# Designing a minibinder against a Porphyromonas metallo-beta-lactamase domain

An exposed stretch of beta strand poses a double problem for a binder. Its backbone needs hydrogen-bond partners, while the greasy side chains and polar loops around it need a surface that matches them in shape and chemistry. Such a site is presented by this target, a metallo-beta-lactamase domain-containing protein from Porphyromonas, whose sequence here may cover just one domain. All structures and binding outcomes below are computed, not measured.

Target sequence: MDSTYIHRPSFAAHRLIIGETSFSYPLLWLDTTSGCWELSSFSHESEAVVFLSGSLLLCPADLSPHLPADTQSVTLSEMQSRLHLLQTVPVHLYHFPTVSSLAHLLR

Starting 83-residue minibinder: SAREYRIYFERFLEDEHVFYFDRDLIRILENFFGDEIDFEEFLRAFREDEEAFEEEREKLREAFEEHREELLELFDELEEAEQ

Predicted starting complex, target first:
Amino acid sequence: MDSTYIHRPSFAAHRLIIGETSFSYPLLWLDTTSGCWELSSFSHESEAVVFLSGSLLLCPADLSPHLPADTQSVTLSEMQSRLHLLQTVPVHLYHFPTVSSLAHLLR
Amino acid sequence: SAREYRIYFERFLEDEHVFYFDRDLIRILENFFGDEIDFEEFLRAFREDEEAFEEEREKLREAFEEHREELLELFDELEEAEQ
């Protein structure tokens, strides 16, 4: 076991933010085959879930993380498309416990 | 594993916004807390009602602090049983 997280953990949070769009109650995991983040709605059927109160931000690795002042809610399909397009460059996943918190790098 | 549960427990006491539960850990905690903590409501609030979740999170943090020593002993006993 090579990390502080359980094998293949899924991350659940109150919202996922990409750019100025958001998706509420995401379930996010790193697909081991592609090496890319994948997104679904939260489900009771998930076996191992890390719960992170607050916001997840996924952004290009070379940019400083920040929460936008406002976001537009989008559908799951639209956020999945944004997620896949974003990952054409290296990305980092951050956790913001509150709007005023410093970003916590997750990966 | 019970060692990982101890790590998760200590992390939650340090940062109440990050918590790690799996189905087995929830079962263990439900057995320990009985009616003191409603884990179904905790998970429902997290998933559906962020404002209500703030109340549930505070209740859980207080319960964990109140029973810190007992929970650490429980996790140690579980770890020994796994070996």

At the outset, the binder's strand lies alongside the target's, with backbone hydrogen bonds from binder His17 to target Ser53 and from binder Phe19 to target Phe51. Helices 3 and 4 of the binder cover the neighboring surface around target His14, and helix 1 reaches target Ile6. Each design is made from the incumbent, the best design so far, and compared with it. Mutations always refer to the binder.

## 1. L43W

What does a larger side chain do in helix 3? L43W leaves predicted binding about the same, and the starting design remains the incumbent.

Binder Leu43 rests against target Phe51, and tryptophan does likewise. The position apparently tolerates a big hydrophobic ring, but the extra surface finds no new steady partner.

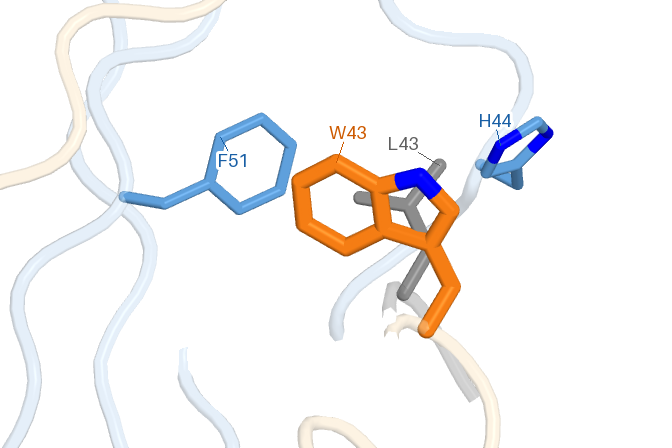
L43W is shown near target His44 and Phe51, with the old side chain in gray, the new one in orange and target residues in blue. Only one of the repeated predictions is pictured each time, with dashes for its possible hydrogen bonds; the text goes by what most predictions agree on, which may be fewer bonds.

## 2. D22S + R47M + E50K + E54L

What follows when four charged residues are replaced? D22S + R47M + E50K + E54L has a roughly neutral predicted effect and is not kept.

Reversing the charge at binder position 50 removes a salt bridge to target Arg15 and a backbone hydrogen bond to target Tyr25, though the lysine bonds to the backbone of target Pro97. Binder Met47 keeps the arginine's contact with target Phe42 and adds Tyr25. Binder Ser22 settles against target Ala48, while position 54 still only grazes target Ser53. Gains and losses may cancel.

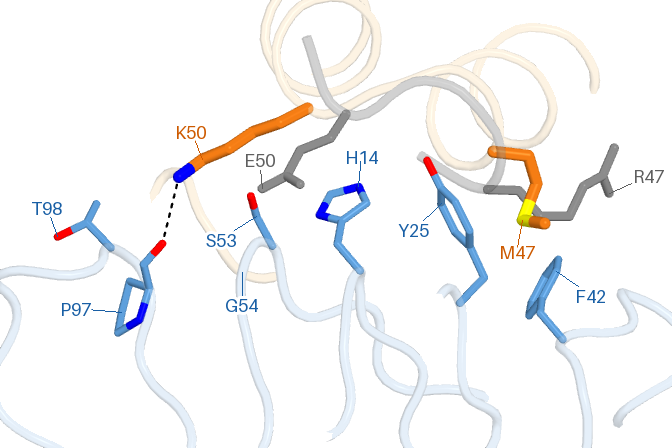
E50K and R47M are shown with target His14, Tyr25, Phe42 and Pro97.

## 3. I37V

How does shortening a loop side chain by one carbon affect the design? I37V is predicted to bind more tightly and becomes the incumbent.

Neither isoleucine nor valine makes lasting contact with the target. Elsewhere, binder His17 gains a hydrogen bond to target Ser53, and binder Phe53 now packs against that serine. A small adjustment within the binder could be responsible, but the contacts do not show how.

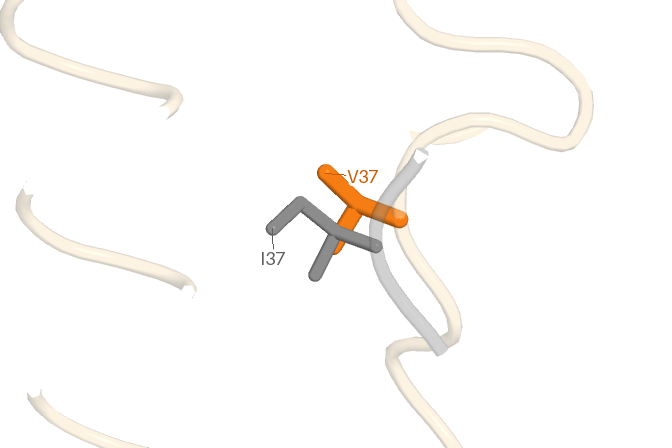
I37V is shown with no target residue near enough to draw.

## 4. E4A + R57N

What happens with shorter, uncharged residues in helices 1 and 4? E4A + R57N is expected to hurt, so the incumbent stands.

In the incumbent, binder Glu4 lies against target Ile6 and binder Arg57 hydrogen-bonds to target Ser53. Shorter side chains might fail to reach these partners. The variant cannot be placed reliably on the target, however, so that is conjecture, and neither mutation can be singled out.

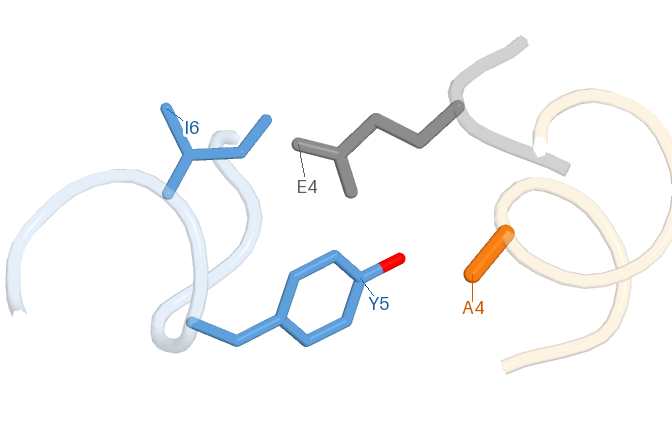
E4A is shown beside target Tyr5 and Ile6.

## 5. D15E + F53Y

How do two conservative substitutions fare together? The predicted effect of D15E + F53Y is negative, and both are dropped.

Binder Tyr53 covers target His14 and Ser53 as phenylalanine does, while the loop residue at binder position 15 loses a faint contact with target His104. Binder Glu50 gains a hydrogen bond to His14, but binder Phe46 loses its backbone bond to that histidine, and binder Tyr20 leaves target Val49. The added hydroxyl may disturb the arrangement around His14, although its effect is not isolated.

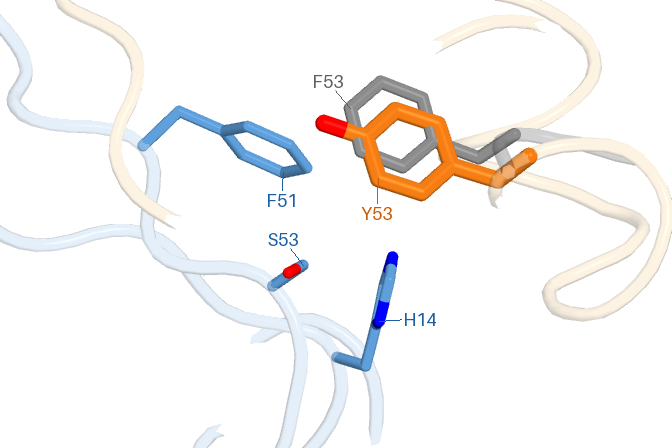
F53Y is shown with target His14, Phe51 and Ser53.

## 6. D15T + R47M + F53L + R57K

Where does D15T + R47M + F53L + R57K lead? The design is predicted to bind more weakly and is set aside.

Binder Leu53 only brushes target His14 and Ser53, which the phenylalanine ring covers. Binder Met47 touches target Tyr25 and Phe42 but lacks the arginine's backbone bond to Tyr25 and its contact with His44. Binder Lys57 preserves the hydrogen bond to Ser53, and Thr15 has no steady partner. Binder Glu50 also slips off His14, so thinner packing around that histidine is a plausible cause.

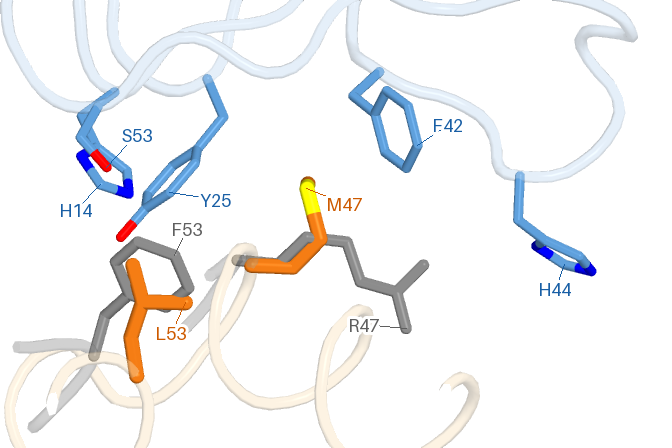
R47M and F53L are shown with target His14, Tyr25, Phe42, His44 and Ser53.

## 7. H17D + F21Y + D49G + E80A

What comes of changing two loops, the strand and helix 4? H17D + F21Y + D49G + E80A is expected to help, and all four mutations enter the incumbent.

Binder position 21, previously in only glancing contact, now packs against target Phe51 and forms a backbone hydrogen bond with target Val49, extending the strand pairing. Binder Asp17 gives up the histidine's bonds to target Ser53 and lies against target His95 and Pro97. Binder Gly49 sits lightly by target His14 and Tyr25, and Ala80 is off the interface.

In helix 3, binder Phe42 gains target Phe51, while binder Phe46 gains target Tyr25 and Phe42. This fuller aromatic cluster may outweigh the contacts lost by binder Tyr20 and Arg47, but no single mutation can take the credit.

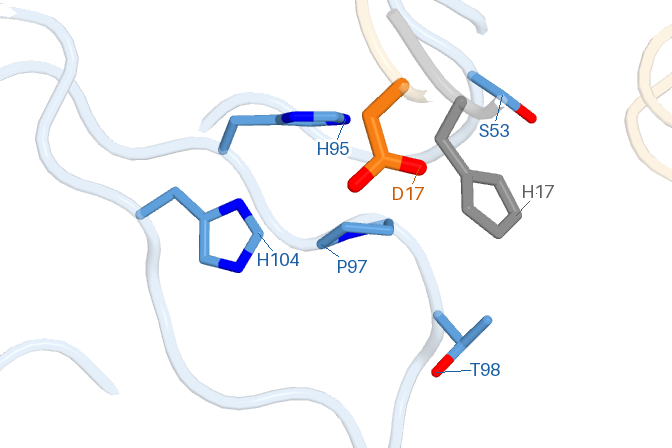
H17D is shown with target Ser53, His95, Pro97 and His104.

## 8. D24G + R57M

What is the result of removing one charge each from helices 2 and 4? For D24G + R57M the predicted effect is positive, giving a new incumbent.

Neither new residue holds on to the target, and binder Arg57 by now only skims target Ser53, so little is sacrificed. The gains lie elsewhere: binder Asp17 forms a backbone bond with Ser53, binder Tyr20 returns to target Val50, and binder Glu50 hydrogen-bonds to target Thr98. The benefit seems to be indirect.

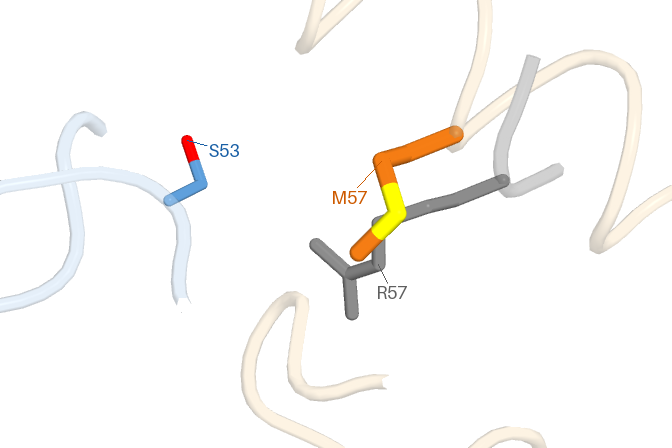
R57M is shown near target Ser53.

## 9. E4D + E54H

How does the design respond to replacing two glutamates? E4D + E54H is predicted to bind much more weakly and is discarded.

Binder Glu54 hydrogen-bonds to target Ser53 and Thr98 and packs against the threonine, whereas histidine retains only the Ser53 bond. Binder position 4 loses just a marginal contact with target Thr4. Binder Tyr21 and Phe42 both leave target Phe51, with the tyrosine turning toward target His44 and Ser46, which suggests a wider shift. Position 54 is the likelier culprit, though leucine there is tolerated in design 2, before this Thr98 contact develops.

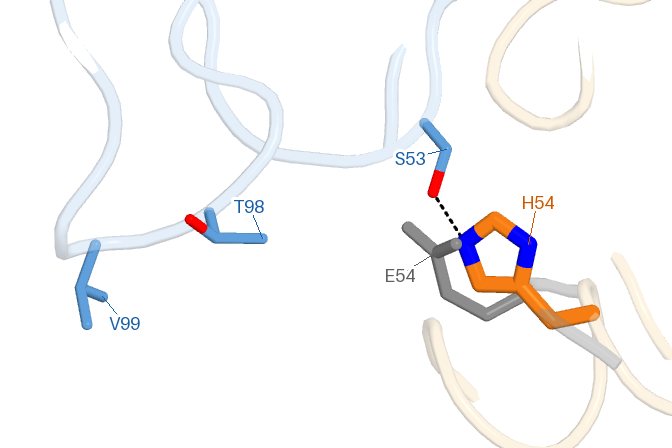
E54H is shown with target Ser53, Thr98 and Val99.

## 10. L43Q + E50S

What do neutral polar residues do in helices 3 and 4? L43Q + E50S has a strongly negative predicted effect, and the incumbent is retained.

No dependable binding arrangement emerges. Glutamine puts an amide where binder Leu43 meets the ring of target Phe51. Serine is uncharged and probably too short to reproduce binder Glu50's contacts with target His14, Arg15 and Thr98. Since design 2 loses the Arg15 salt bridge without a net penalty, lost packing may matter more than lost charge.

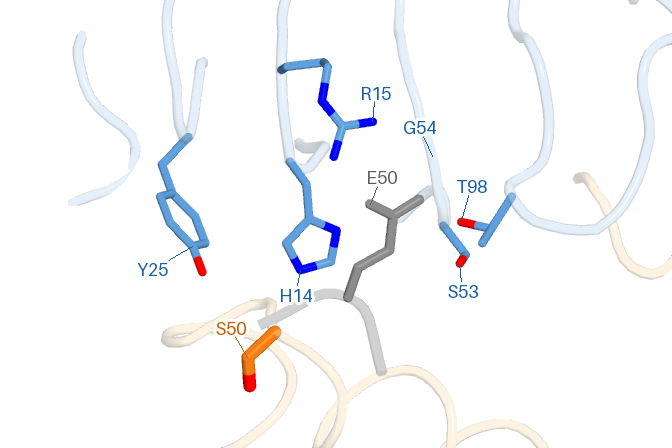
E50S, overlaid on the incumbent's pose, is shown with target His14, Arg15 and Thr98.

## 11. E4Q

Does the charge at binder position 4 matter? E4Q makes no appreciable difference to predicted binding and is not adopted.

The glutamate's fleeting contact with target Thr4 disappears at no evident cost. This charge therefore looks dispensable, which adds some weight to suspecting E54H in design 9.

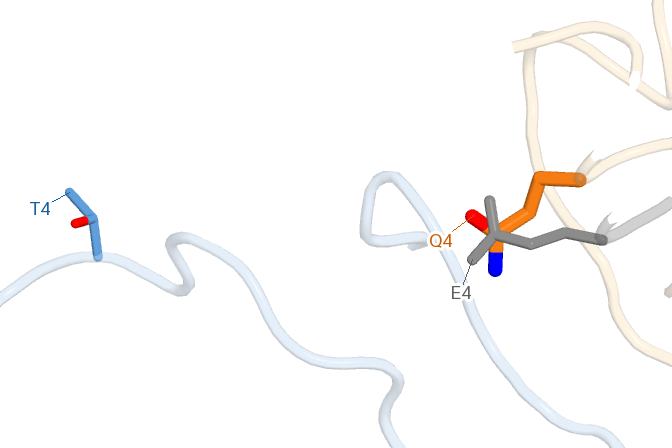
E4Q is shown near target Thr4.

## 12. Y20T + E69D

What happens when side chains in the strand and helix 4 shrink? Y20T + E69D is predicted to bind more tightly and takes over as the incumbent.

Binder Tyr20 packs against target Ala48 and Val50, while threonine makes only light contact with Val49 and Val50. Binder position 69 stays off the interface, and binder Phe46 gains a backbone bond to target Tyr25. Beta-branched threonine suits strands and may help the binder seat itself, but the direct contacts do not explain the improvement.

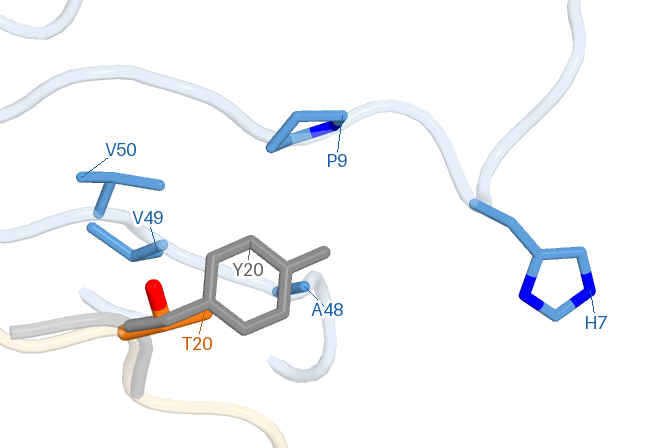
Y20T is shown with target Ala48, Val49 and Val50.

## 13. Y21L + F42M + F46L + E48D

Can aliphatic side chains stand in for aromatic ones? Y21L + F42M + F46L + E48D is expected to hurt badly and is rejected.

The variant has no trustworthy placement. In the incumbent, binder Tyr21, Phe42 and Phe46 all meet target Phe51, and Phe46 also touches target Ala12, Ala13, His14, Tyr25 and Phe42. Leucine and methionine remain greasy but lack broad, flat faces, so they probably fill this space poorly. Binder Glu48, only just touching Tyr25, seems a less likely cause.

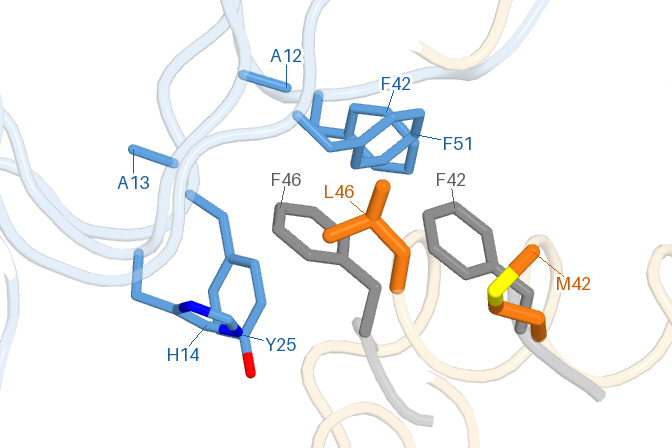
F46L and F42M, overlaid on the incumbent's pose, are shown with target Ala12, Ala13, His14, Tyr25, Phe42 and Phe51.

## 14. I7A + I26Q

What does replacing isoleucines in helices 1 and 2 do? The predicted effect of I7A + I26Q is negative, leaving the incumbent in place.

Neither position has a steady target partner before or after, yet binder Phe46 loses its backbone bond to target Tyr25. The isoleucines may support the binder's own fold, although the interface contacts cannot establish this.

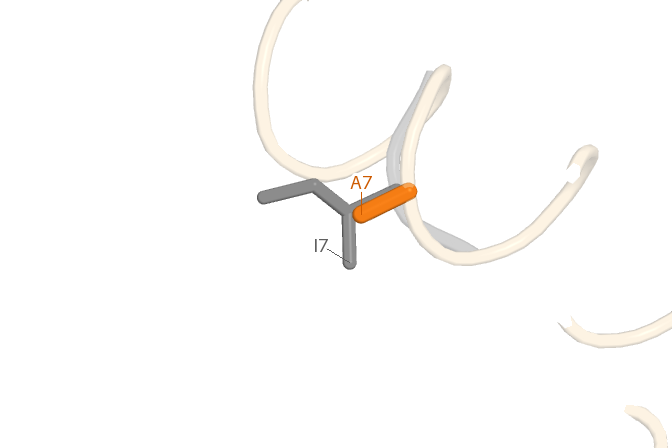
I7A is shown with no target residue within drawing range.

## 15. F19W + Y21L + F46W + E48W

How do three tryptophans and a leucine fare? F19W + Y21L + F46W + E48W is predicted to bind far more weakly, and none is carried forward.

The modelled placement is too uncertain to read contacts from. Tryptophan may overcrowd the niche that binder Phe46 fills between target His14, Tyr25 and Phe51. More bulk at binder Phe19, whose backbone pairs with target Phe51, or at Glu48, beside target Tyr25, could also interfere. Y21L is shared with design 13, so losing that ring might contribute to both results.

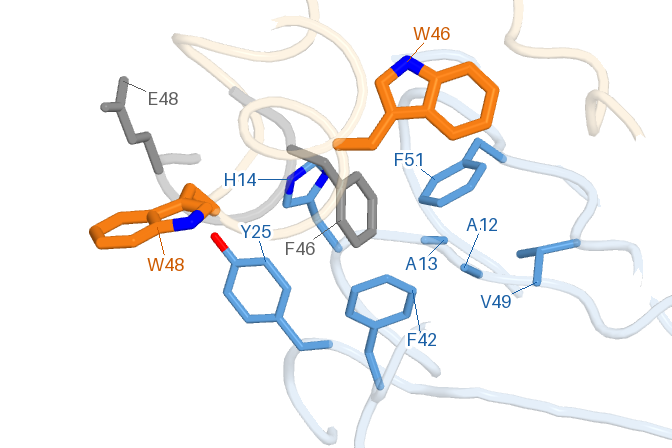
F46W and E48W, overlaid on the incumbent's pose, are shown with target His14, Tyr25, Phe42 and Phe51.

## 16. T20M + D22Y

What is the effect of larger residues in the strand and the loop after it? T20M + D22Y is expected to hurt, so the incumbent holds.

Binder Met20 reaches target Thr4, Tyr5 and Val50, and binder Tyr22 packs against target Ala48, which aspartate hardly touches. The added contacts do not account for the decline. Together with design 12, this suggests that a compact residue suits position 20, though neither design changes it alone.

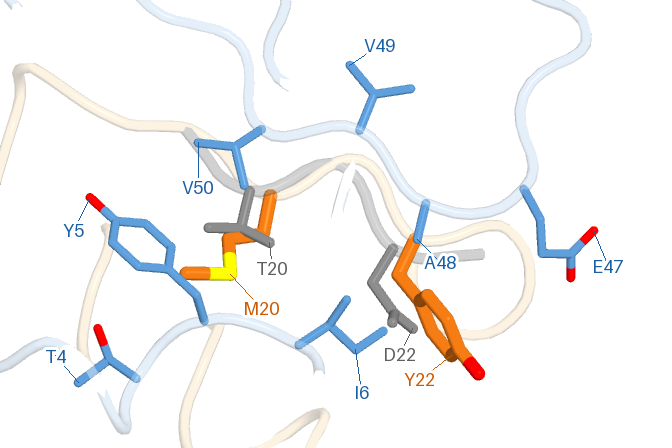
T20M and D22Y are shown with target Thr4, Tyr5, Ala48 and Val50.

## 17. D17A + V18Y + F46Y + E48L

What results from two tyrosines and two lost acids? D17A + V18Y + F46Y + E48L has a large negative predicted effect and is not retained.

Binder Tyr46 keeps the backbone bonds to target His14 and Tyr25 but no longer packs against Ala12, Ala13 or His14, perhaps because its hydroxyl fits poorly there. Binder Ala17 loses target Ser53 and Pro97, Tyr18 stays on target Leu52, and Leu48 has no lasting partner. Binder Phe42 and Leu43 also leave target Phe51. New contacts by binder Thr20 and Tyr21 apparently cannot compensate.

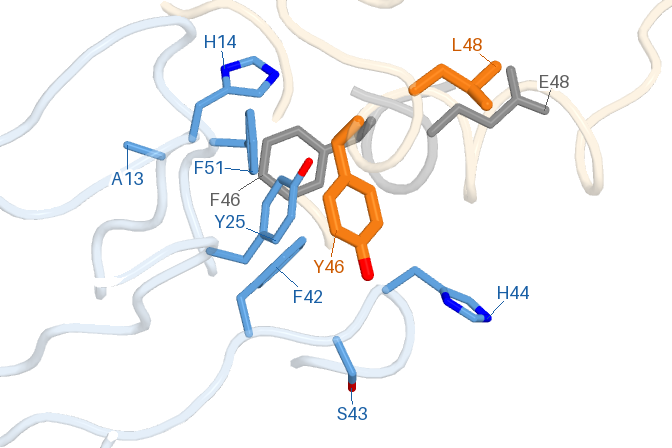
F46Y and E48L are shown with target Ala13, His14, Tyr25, Phe42 and Phe51.

## What the target asks of a binder

The best overall is design 12, which carries H17D + Y20T + F21Y + D24G + I37V + D49G + R57M + E69D + E80A. It is predicted to bind far more tightly than the starting design, and its interface is modelled with confidence.

Final sequence: SAREYRIYFERFLEDEDVFTYDRGLIRILENFFGDEVDFEEFLRAFREGEEAFEEEMEKLREAFEEHRDELLELFDELEAAEQ

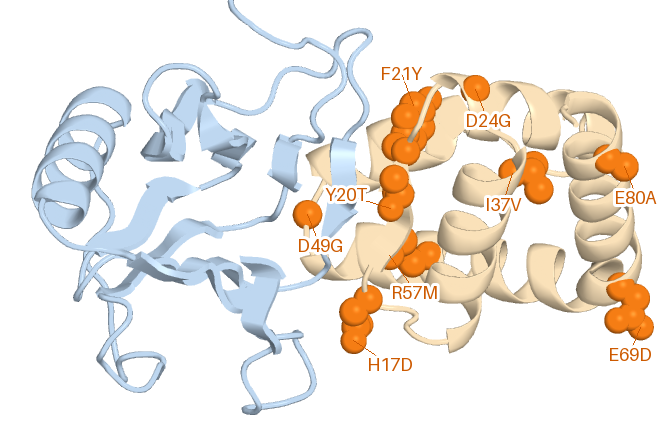
The final complex shows the target in pale blue, the binder in pale orange and side chains that differ from the start as orange spheres.

The predictions favor a binder strand that pairs through its backbone, with Asp17, Phe19 and Tyr21 bonding to target Ser53, Phe51 and Val49, respectively. Binder Val18 covers target Leu52, and compact threonine is preferred at position 20.

They also favor a hydrophobic cluster around target Phe51, built from aromatic rings at binder positions 21, 42, 46 and 53 and a nonpolar residue at 43. Phenylalanine looks best at 46 and 53, both against target His14, although alternatives appear only alongside other mutations. At the polar rim, binder Arg47 and Gly49 make backbone bonds to target Tyr25, Glu50 pairs with target Arg15, and Glu54 reaches target Ser53 and Thr98.

The predictions argue against replacing the central phenylalanines, combining a polar residue at 43 with a short one at 50, adding bulk at 20 and 22 merely to gain contact, or removing the isoleucines at 7 and 26 together. Positions away from the interface deserve attention too, since I37V improves predicted binding with no steady target contact of its own.